The target is the protein component of ribonuclease P, the enzyme that trims the 5′ leader from precursor tRNAs, from a bacterium of the Patescibacteria group.

Target sequence: MLPRLYRLKKKSDFNRLLKNGINSRYFNESLSIKFIGRIESQENSRFGFLVAKKYFKKATLRNKIRRKLRELIGQKLSLIKPGNDIVLIAKPGIENKKSIEIDKSLKIILEQAMLFKTQTK

The binder is a nanobody, numbered sequentially along its chain rather than by an antibody scheme.

Starting nanobody: DVQLVESGGGVVQPGGSLRLSCVASGYTSDFLTRGWYRQAPGKEREKVAHIYYNGEIEYADSAKGRFTISRDESKNTVYLQMNSLRPEDTAAYYCRAVALDTLEIYWGQGTLVTVSS

Structure prediction before any mutation:
Amino acid sequence: MLPRLYRLKKKSDFNRLLKNGINSRYFNESLSIKFIGRIESQENSRFGFLVAKKYFKKATLRNKIRRKLRELIGQKLSLIKPGNDIVLIAKPGIENKKSIEIDKSLKIILEQAMLFKTQTK
Amino acid sequence: DVQLVESGGGVVQPGGSLRLSCVASGYTSDFLTRGWYRQAPGKEREKVAHIYYNGEIEYADSAKGRFTISRDESKNTVYLQMNSLRPEDTAAYYCRAVALDTLEIYWGQGTLVTVSS
Repeated sequence: MLPRLYRLKKKSDFNRLLKNGINSRYFNESLSIKFIGRIESQENSRFGFLVAKKYFKKATLRNKIRRKLRELIGQKLSLIKPGNDIVLIAKPGIENKKSIEIDKSLKIILEQAMLFKTQTK
Repeated sequence: DVQLVESGGGVVQPGGSLRLSCVASGYTSDFLTRGWYRQAPGKEREKVAHIYYNGEIEYADSAKGRFTISRDESKNTVYLQMNSLRPEDTAAYYCRAVALDTLEIYWGQGTLVTVSS
């Protein structure tokens, strides 16, 4: 589950991020990502999930995909850098993937975007 | 615990080649990411190359066309083939790995590469 504190809530913020996706456009077979850093922010990163009606015709399917992505992000929140607004974009075919396949794709795209925290061993 | 041990560094003339190796040992079964970073004296540590679990590869612009990352899973080893070396490639080279399941980040101790005439 993804707490509300970590969600992009306003449509305007969501749309601004999509238009201004200035940091990265990493993608793989299931997902793509856009994100933008907030200046001097120690606040939690916020997540949006784009599941386009163009590719996913049933609302129940779109809601299922959003729930899955929120669940998987929620499992990783403590490991994700603060201070970013992030949108995850579902690609056609994700509806046919097992949760573990989606999770691996999510881990790779977050790592490619360098969005995991630096850790001292 | 995962341990990463680099080897293959040394002194080489400009235009020369070196092959770095990084052997992983410990309880980690799979890595999300393995790669190479470098740090020149007085500079920040910078990415050189990544290889991901799914086989995708990324290079820094400074490495493209000269360096090749590869892996041998039977030896749990990642390599960096460095060709056409330049004095600006002089640095300590560090292996980096990210555990697939925990996302924990591991670093090796580094191997020194010196490119000078």

The site centres on a target helix bearing K104, K107, I108, E111 and Q112, bordered by L79, a loop around Y26 and the C-terminal tail from M114 to K121. All structures and outcomes here come from computation, and none from experiment. Each design is compared with the baseline, the best design so far.

## Design 1: Y52->F, E56->Q

In the binder's CDR2, Y52 rests on the target's I108, E111 and Q112, while E56 hydrogen-bonds to Q112. With both swaps the design ranks better and becomes the baseline. F52 keeps the same neighbours, and Q56 bonds to the backbone of target F27. An amide can donate hydrogen bonds as well as accept them, which may explain the gain, though the swaps are not separated here.

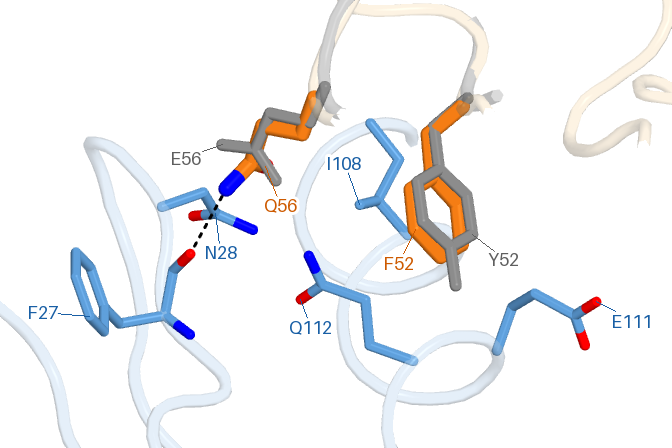
Y52->F and E56->Q near target F27, I108, E111 and Q112, with old side chains gray, new ones orange and target residues blue. In every panel, a dashed line is a polar contact in that particular model; the discussion ignores those that don't recur across predictions.

## Design 2: L32->D, L103->Y

Binder L32, in CDR1, lies against target K107, I108 and E111, and L103, in CDR3, against L79, K107 and F116. Predicted binding is far weaker, and no reliable pose emerges. Aspartate would put a negative charge beside E111 and remove a nonpolar contact, but the tyrosine could also be responsible.

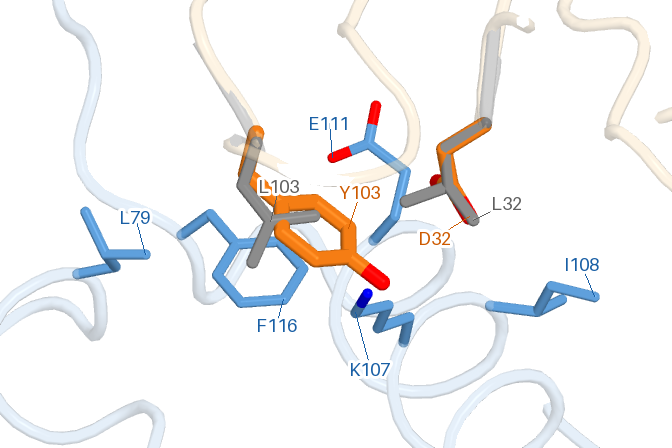
L32->D and L103->Y overlaid on the baseline pose, with target L79, K107, I108, E111 and F116.

## Design 3: F52->Y, E104->V

Binder F52 covers target I108, E111 and Q112, while E104 in CDR3 only grazes K121. The ranking is essentially unchanged, so the baseline stays. Y52 makes the same contacts, V104 leans on K121, and hydrogen bonds appear from binder Y53 to target K104 and between the backbones of binder I105 and target Q119. Either ring seems acceptable at 52, which points tentatively to Q56 as the earlier source of improvement.

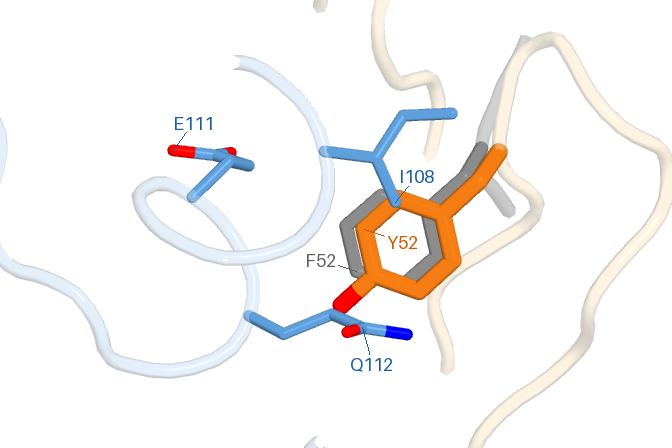
F52->Y beside target I108, E111 and Q112.

## Design 4: T33->R, E104->D, Y106->I

T33 in CDR1 touches and hydrogen-bonds to target E111. In CDR3, E104 skims target K121 and Y106 rests on it. This design comes out far behind in the prediction, with no dependable pose. Arginine may be too long for the threonine's close approach to E111, despite its complementary charge, but the blame cannot be assigned to one swap.

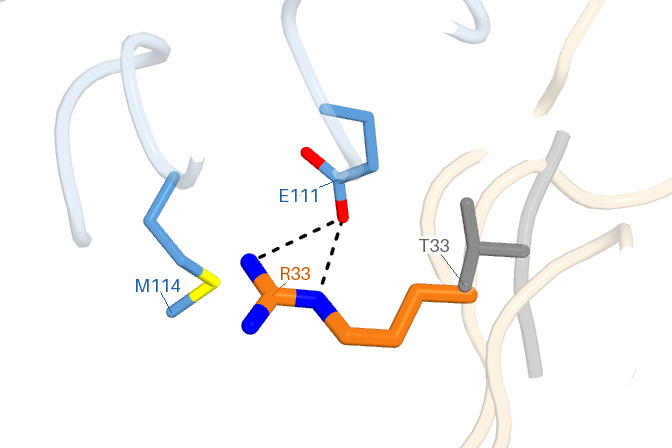
T33->R with target E111 and M114.

## Design 5: V98->R

V98 in CDR3 hardly reaches target E111. The swap is predicted to boost binding, and R98 joins the baseline. The arginine lies along E111 and F116, forms a salt bridge with E111 and hydrogen-bonds to the backbone of K117. Its length and charge apparently let it span a gap that valine cannot, linking the helix to the tail.

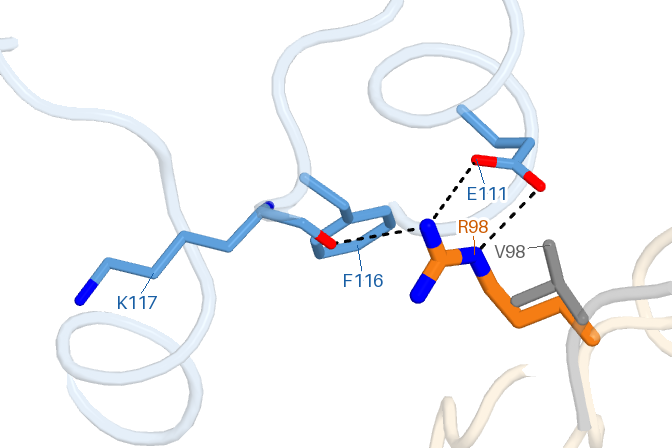
V98->R with target E111, F116 and K117.

## Design 6: F52->I, N54->M

Binder F52 sits on target I108, E111 and Q112, and its CDR2 neighbour N54 touches I108. The design is expected to be a much weaker binder. I52 loses I108, although M54 and binder Y53 contact it. Binder R96 also loses its salt bridge to E111, and E58 its contact with Q112. A branched side chain may be a poor substitute for the flat ring, though methionine could contribute.

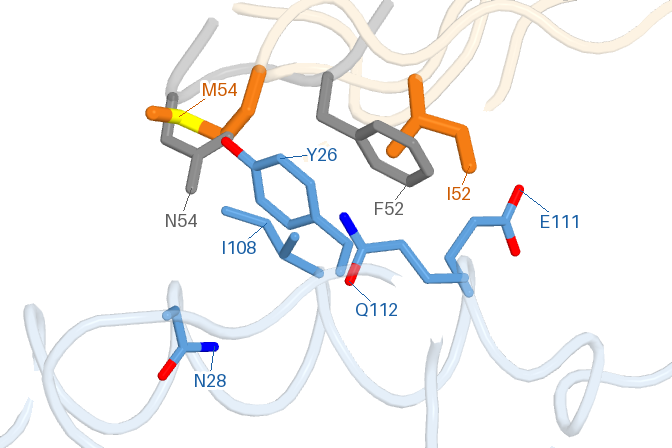
F52->I and N54->M with target Y26, N28, I108, E111 and Q112.

## Design 7: F52->L, E58->D, L100->P

Besides the ring at 52, these swaps replace CDR2's E58, which touches target Q112, and CDR3's L100, which touches target K104 and bonds to K107 through its backbone. The design ranks worse. L52 misses E111, D58 touches Y26 instead of Q112, and P100 keeps the backbone bond but leaves K104. Binder L32 also slips off I108. The result fits a preference for an aromatic residue at 52 without isolating it.

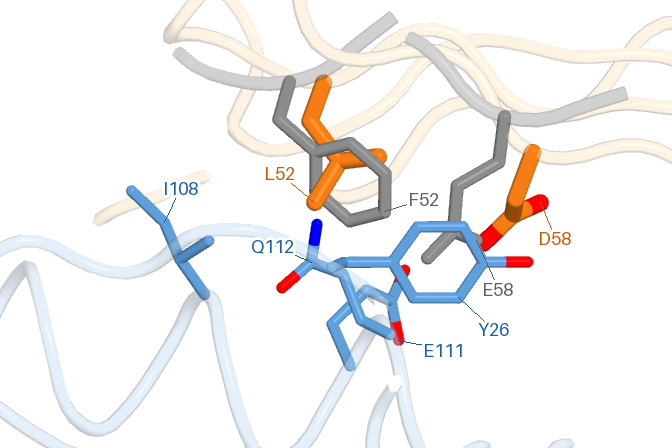
F52->L and E58->D with target Y26, I108, E111 and Q112.

## Design 8: Y53->G, L100->S, L103->Y

Binder Y53 and L100 both lean on target K104, and L103 lies against L79, K107 and F116. Predicted binding holds about level, and the baseline is retained. G53 just brushes I108, S100 preserves the backbone bond to K107, Y103 keeps the leucine's partners, and binder L32 gains F116. Packing against K104 thus looks dispensable. Tyrosine is tolerated at 103 here, shifting suspicion in design 2 toward D32.

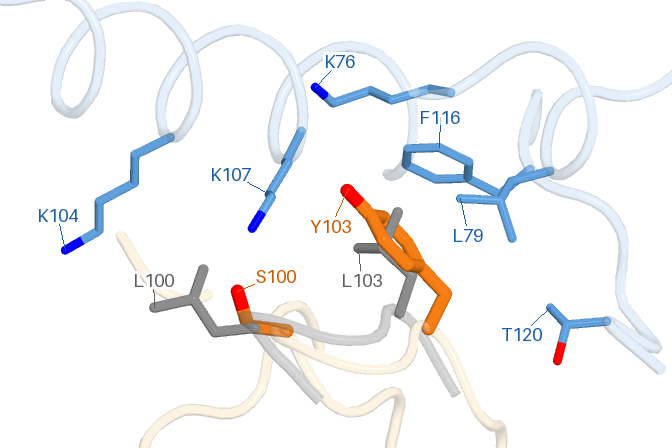
L103->Y and L100->S with target K76, L79, K104, K107, F116 and T120.

## Design 9: L32->F, L103->Y

The same tyrosine now accompanies a ring in place of binder L32, which nestles among target K107, I108 and E111. The design ranks far worse and has no convincing pose. Since Y103 is accommodated in design 8, F32 is the likelier cause, perhaps because it is too bulky for this spot on the helix.

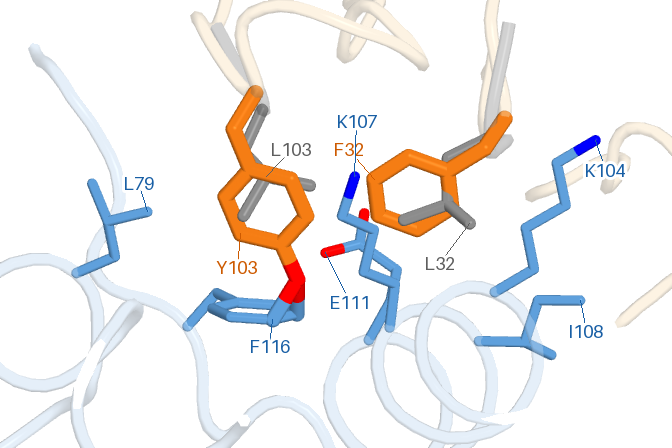
L32->F and L103->Y with target L79, K104, K107, I108, E111 and F116.

## Design 10: L32->A, T102->V

Here binder L32, against target K107, I108 and E111, is shortened, and T102 in CDR3, which grazes L79, loses its hydroxyl. Predicted binding is weaker. A32 reaches only E111, and V102 finds no lasting partner. Binder F52 and N54 leave I108 and E58 leaves Q112, while Y53 gains I108 and L100 and D101 make new contacts with K107. Alanine probably underfills a space that suits leucine.

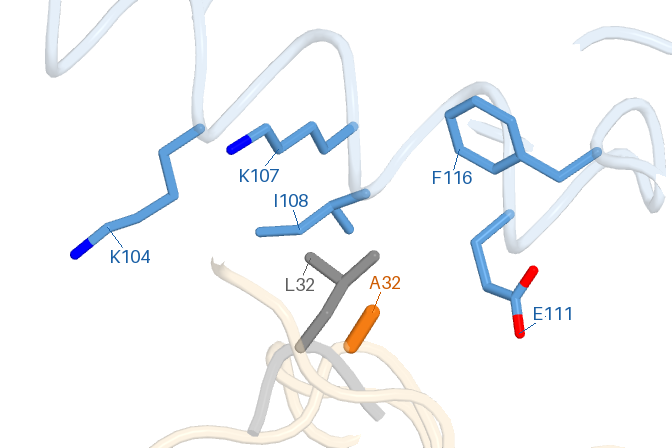
L32->A with target K104, K107, I108, E111 and F116.

## Design 11: Y53->W, L103->D

Binder Y53 rests on target K104, and L103 on L79, K107 and F116. Together the swaps are predicted to diminish binding sharply, leaving no trustworthy pose. A carboxylate is a poor match for L79 and F116, where leucine and tyrosine both offer nonpolar surface. The larger ring at 53 may also interfere.

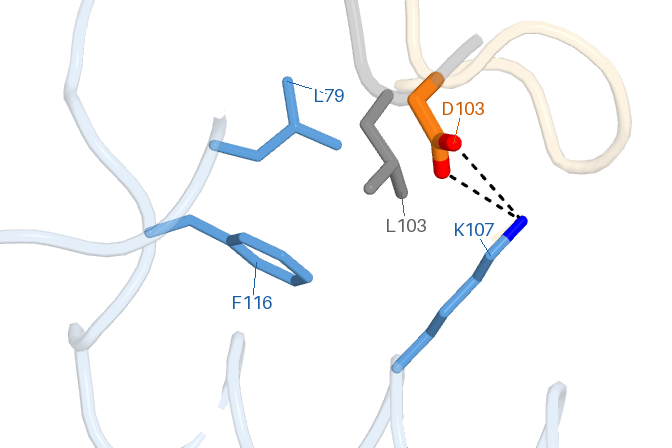
L103->D with target L79, K107 and F116.

## Design 12: R96->N

R96 in CDR3 forms a salt bridge with target E111. With this swap alone, the design comes out behind in the prediction. The short, neutral N96 has no stable target contact, and binder F52 loses I108. The lost charge pair is the likely reason, so R98 apparently cannot stand in for R96.

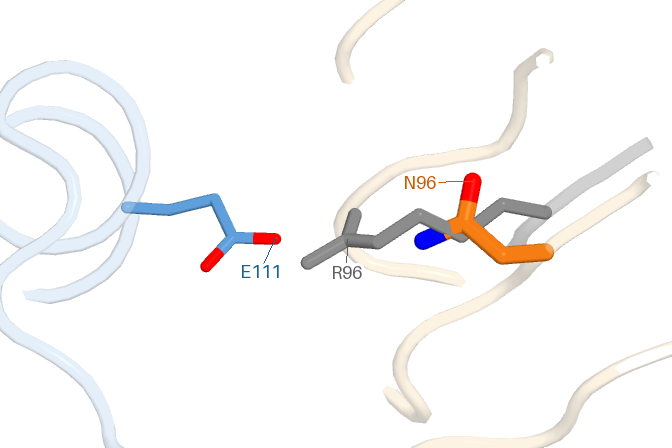
R96->N with target E111.

## Design 13: E104->V

In the current baseline, binder E104 only brushes target Q119. The swap leaves the ranking about the same and is not kept. V104 is equally distant, suggesting that this side chain contributes little by itself.

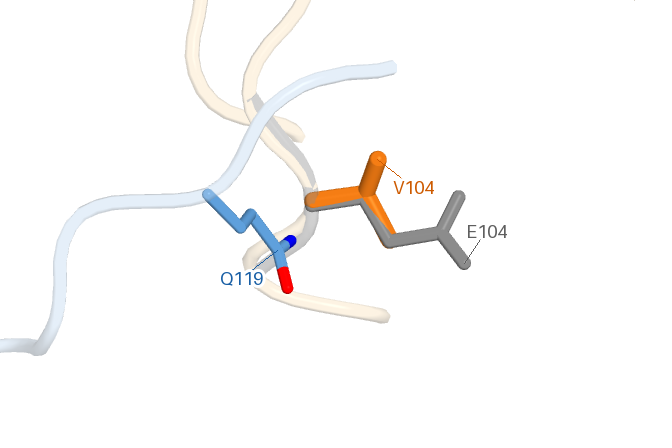
E104->V with target Q119.

## Design 14: L100->R, Y106->F

Binder L100 touches target K104 and makes a backbone bond to K107, while Y106 has no persistent contact. The design is expected to be a weaker binder. R100 keeps the backbone bond but brings its positive charge close to K104, and F106 stays unengaged. Binder Y53 gains I108, while Q56 loses its bond to F27. Repulsion is a plausible cause, since neutral serine is tolerated at 100.

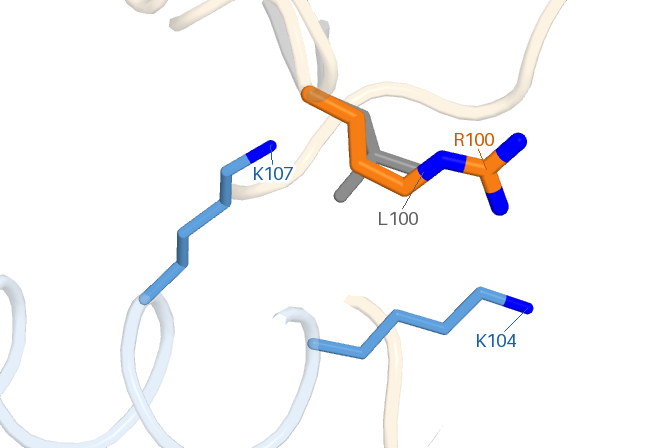
L100->R with target K104 and K107.

## Design 15: E58->Q, E104->V, I105->V

Binder E58 touches target Q112, E104 grazes Q119, and I105 rests on T118 while its backbone bonds to Q119. The design comes out ahead in the prediction, and all three swaps enter the baseline. Q58 contacts Y26 and Q112 and hydrogen-bonds to the Q112 backbone. V104 lies against T120 and K121, V105 pairs backbone to backbone with Q119, and binder Y106 gains K121, although L100 leaves target K104. Because V104 alone changes little, the gain probably comes from Q58, V105 or the combination.

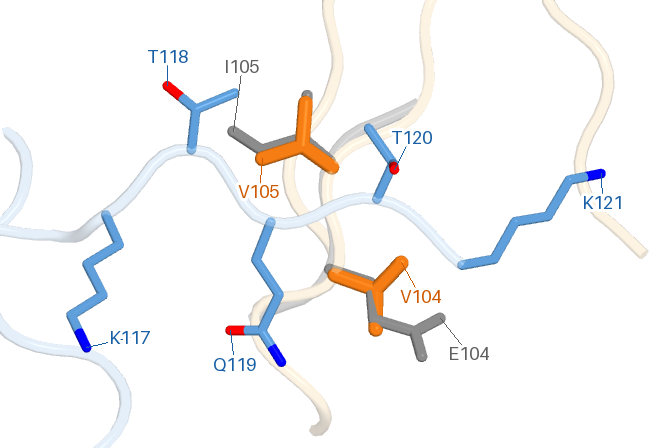
I105->V and E104->V with the target tail from K117 to K121.

## Design 16: Y106->F

Binder Y106 now lies against target K121. Removing its hydroxyl makes no appreciable difference to predicted binding, and the baseline stands. F106 has no consistent contact, V104 loses T120 and V105 loses its backbone bond to Q119, while L100 regains target K104. These contacts at the end of the tail seem to count for little individually.

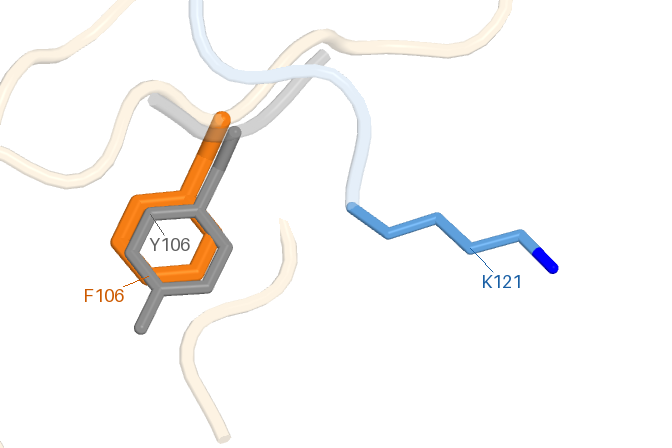
Y106->F with target K121.

## Design 17: Y59->S

Y59 in CDR2 only skims target Y26. The design ranks level with the baseline and is not adopted. S59 is similarly marginal, so the ring probably adds little at this edge of the interface.

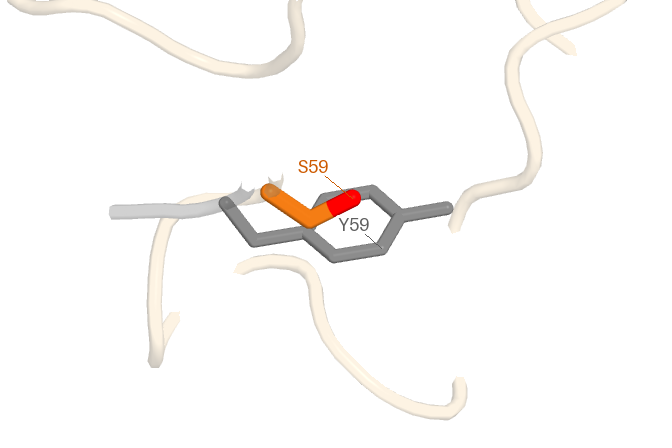
Y59->S, with no target residue close enough to be drawn.

## Design 18: L32->F, N54->A, R98->N

Binder L32 and N54 share target I108, with L32 also on K107 and E111, while R98 links E111 to F116 and K117. Predicted binding is much weaker, and no pose can be trusted. Crowding by F32 and loss of the arginine's reach are both plausible causes, and the effect of A54 cannot be separated.

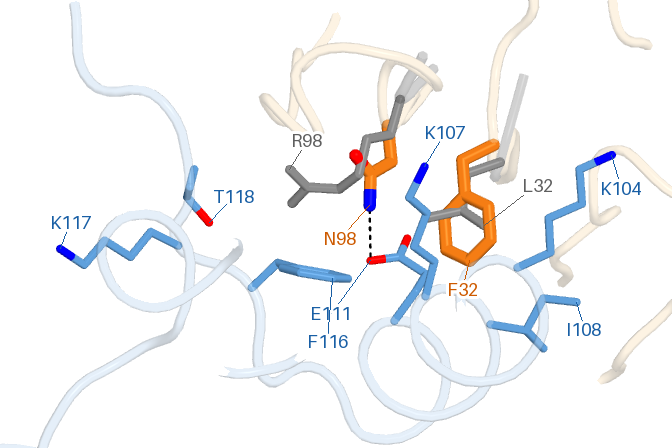
L32->F and R98->N with target K104, K107, I108, E111, F116, K117 and T118.

## What the target favors

The best overall is design 15, which carries Y52->F, E56->Q, E58->Q, V98->R, E104->V and I105->V. It ranks far better than the starting nanobody, and its interface is predicted with confidence.

Final nanobody: DVQLVESGGGVVQPGGSLRLSCVASGYTSDFLTRGWYRQAPGKEREKVAHIFYNGQIQYADSAKGRFTISRDESKNTVYLQMNSLRPEDTAAYYCRARALDTLVVYWGQGTLVTVSS

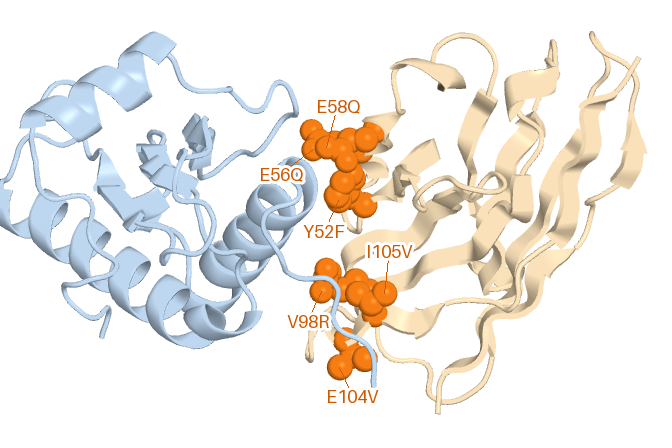
The final complex, with the target pale blue, the binder pale orange and side chains that differ from the start as orange spheres.

The predictions favor a binder organized around target E111, with arginines at 96 and 98 pairing with its charge and T33 supplying a hydrogen bond. These two arginines have the clearest support, each from a single swap. Around them, the favored side chains are leucine at 32 against the helix, an aromatic ring at 52 over E111 and Q112, and leucine or tyrosine at 103 against L79 and F116. Glutamines at 56 and 58 appear suited to the backbones of F27 and Q112, while binder positions 59, 104 and 106 look more permissive.

On the evidence of combined swaps, the predictions discourage a smaller, bulkier or acidic residue at 32, arginine at 33, an aliphatic residue at 52, aspartate at 103, and a positive charge at 100 beside target K104.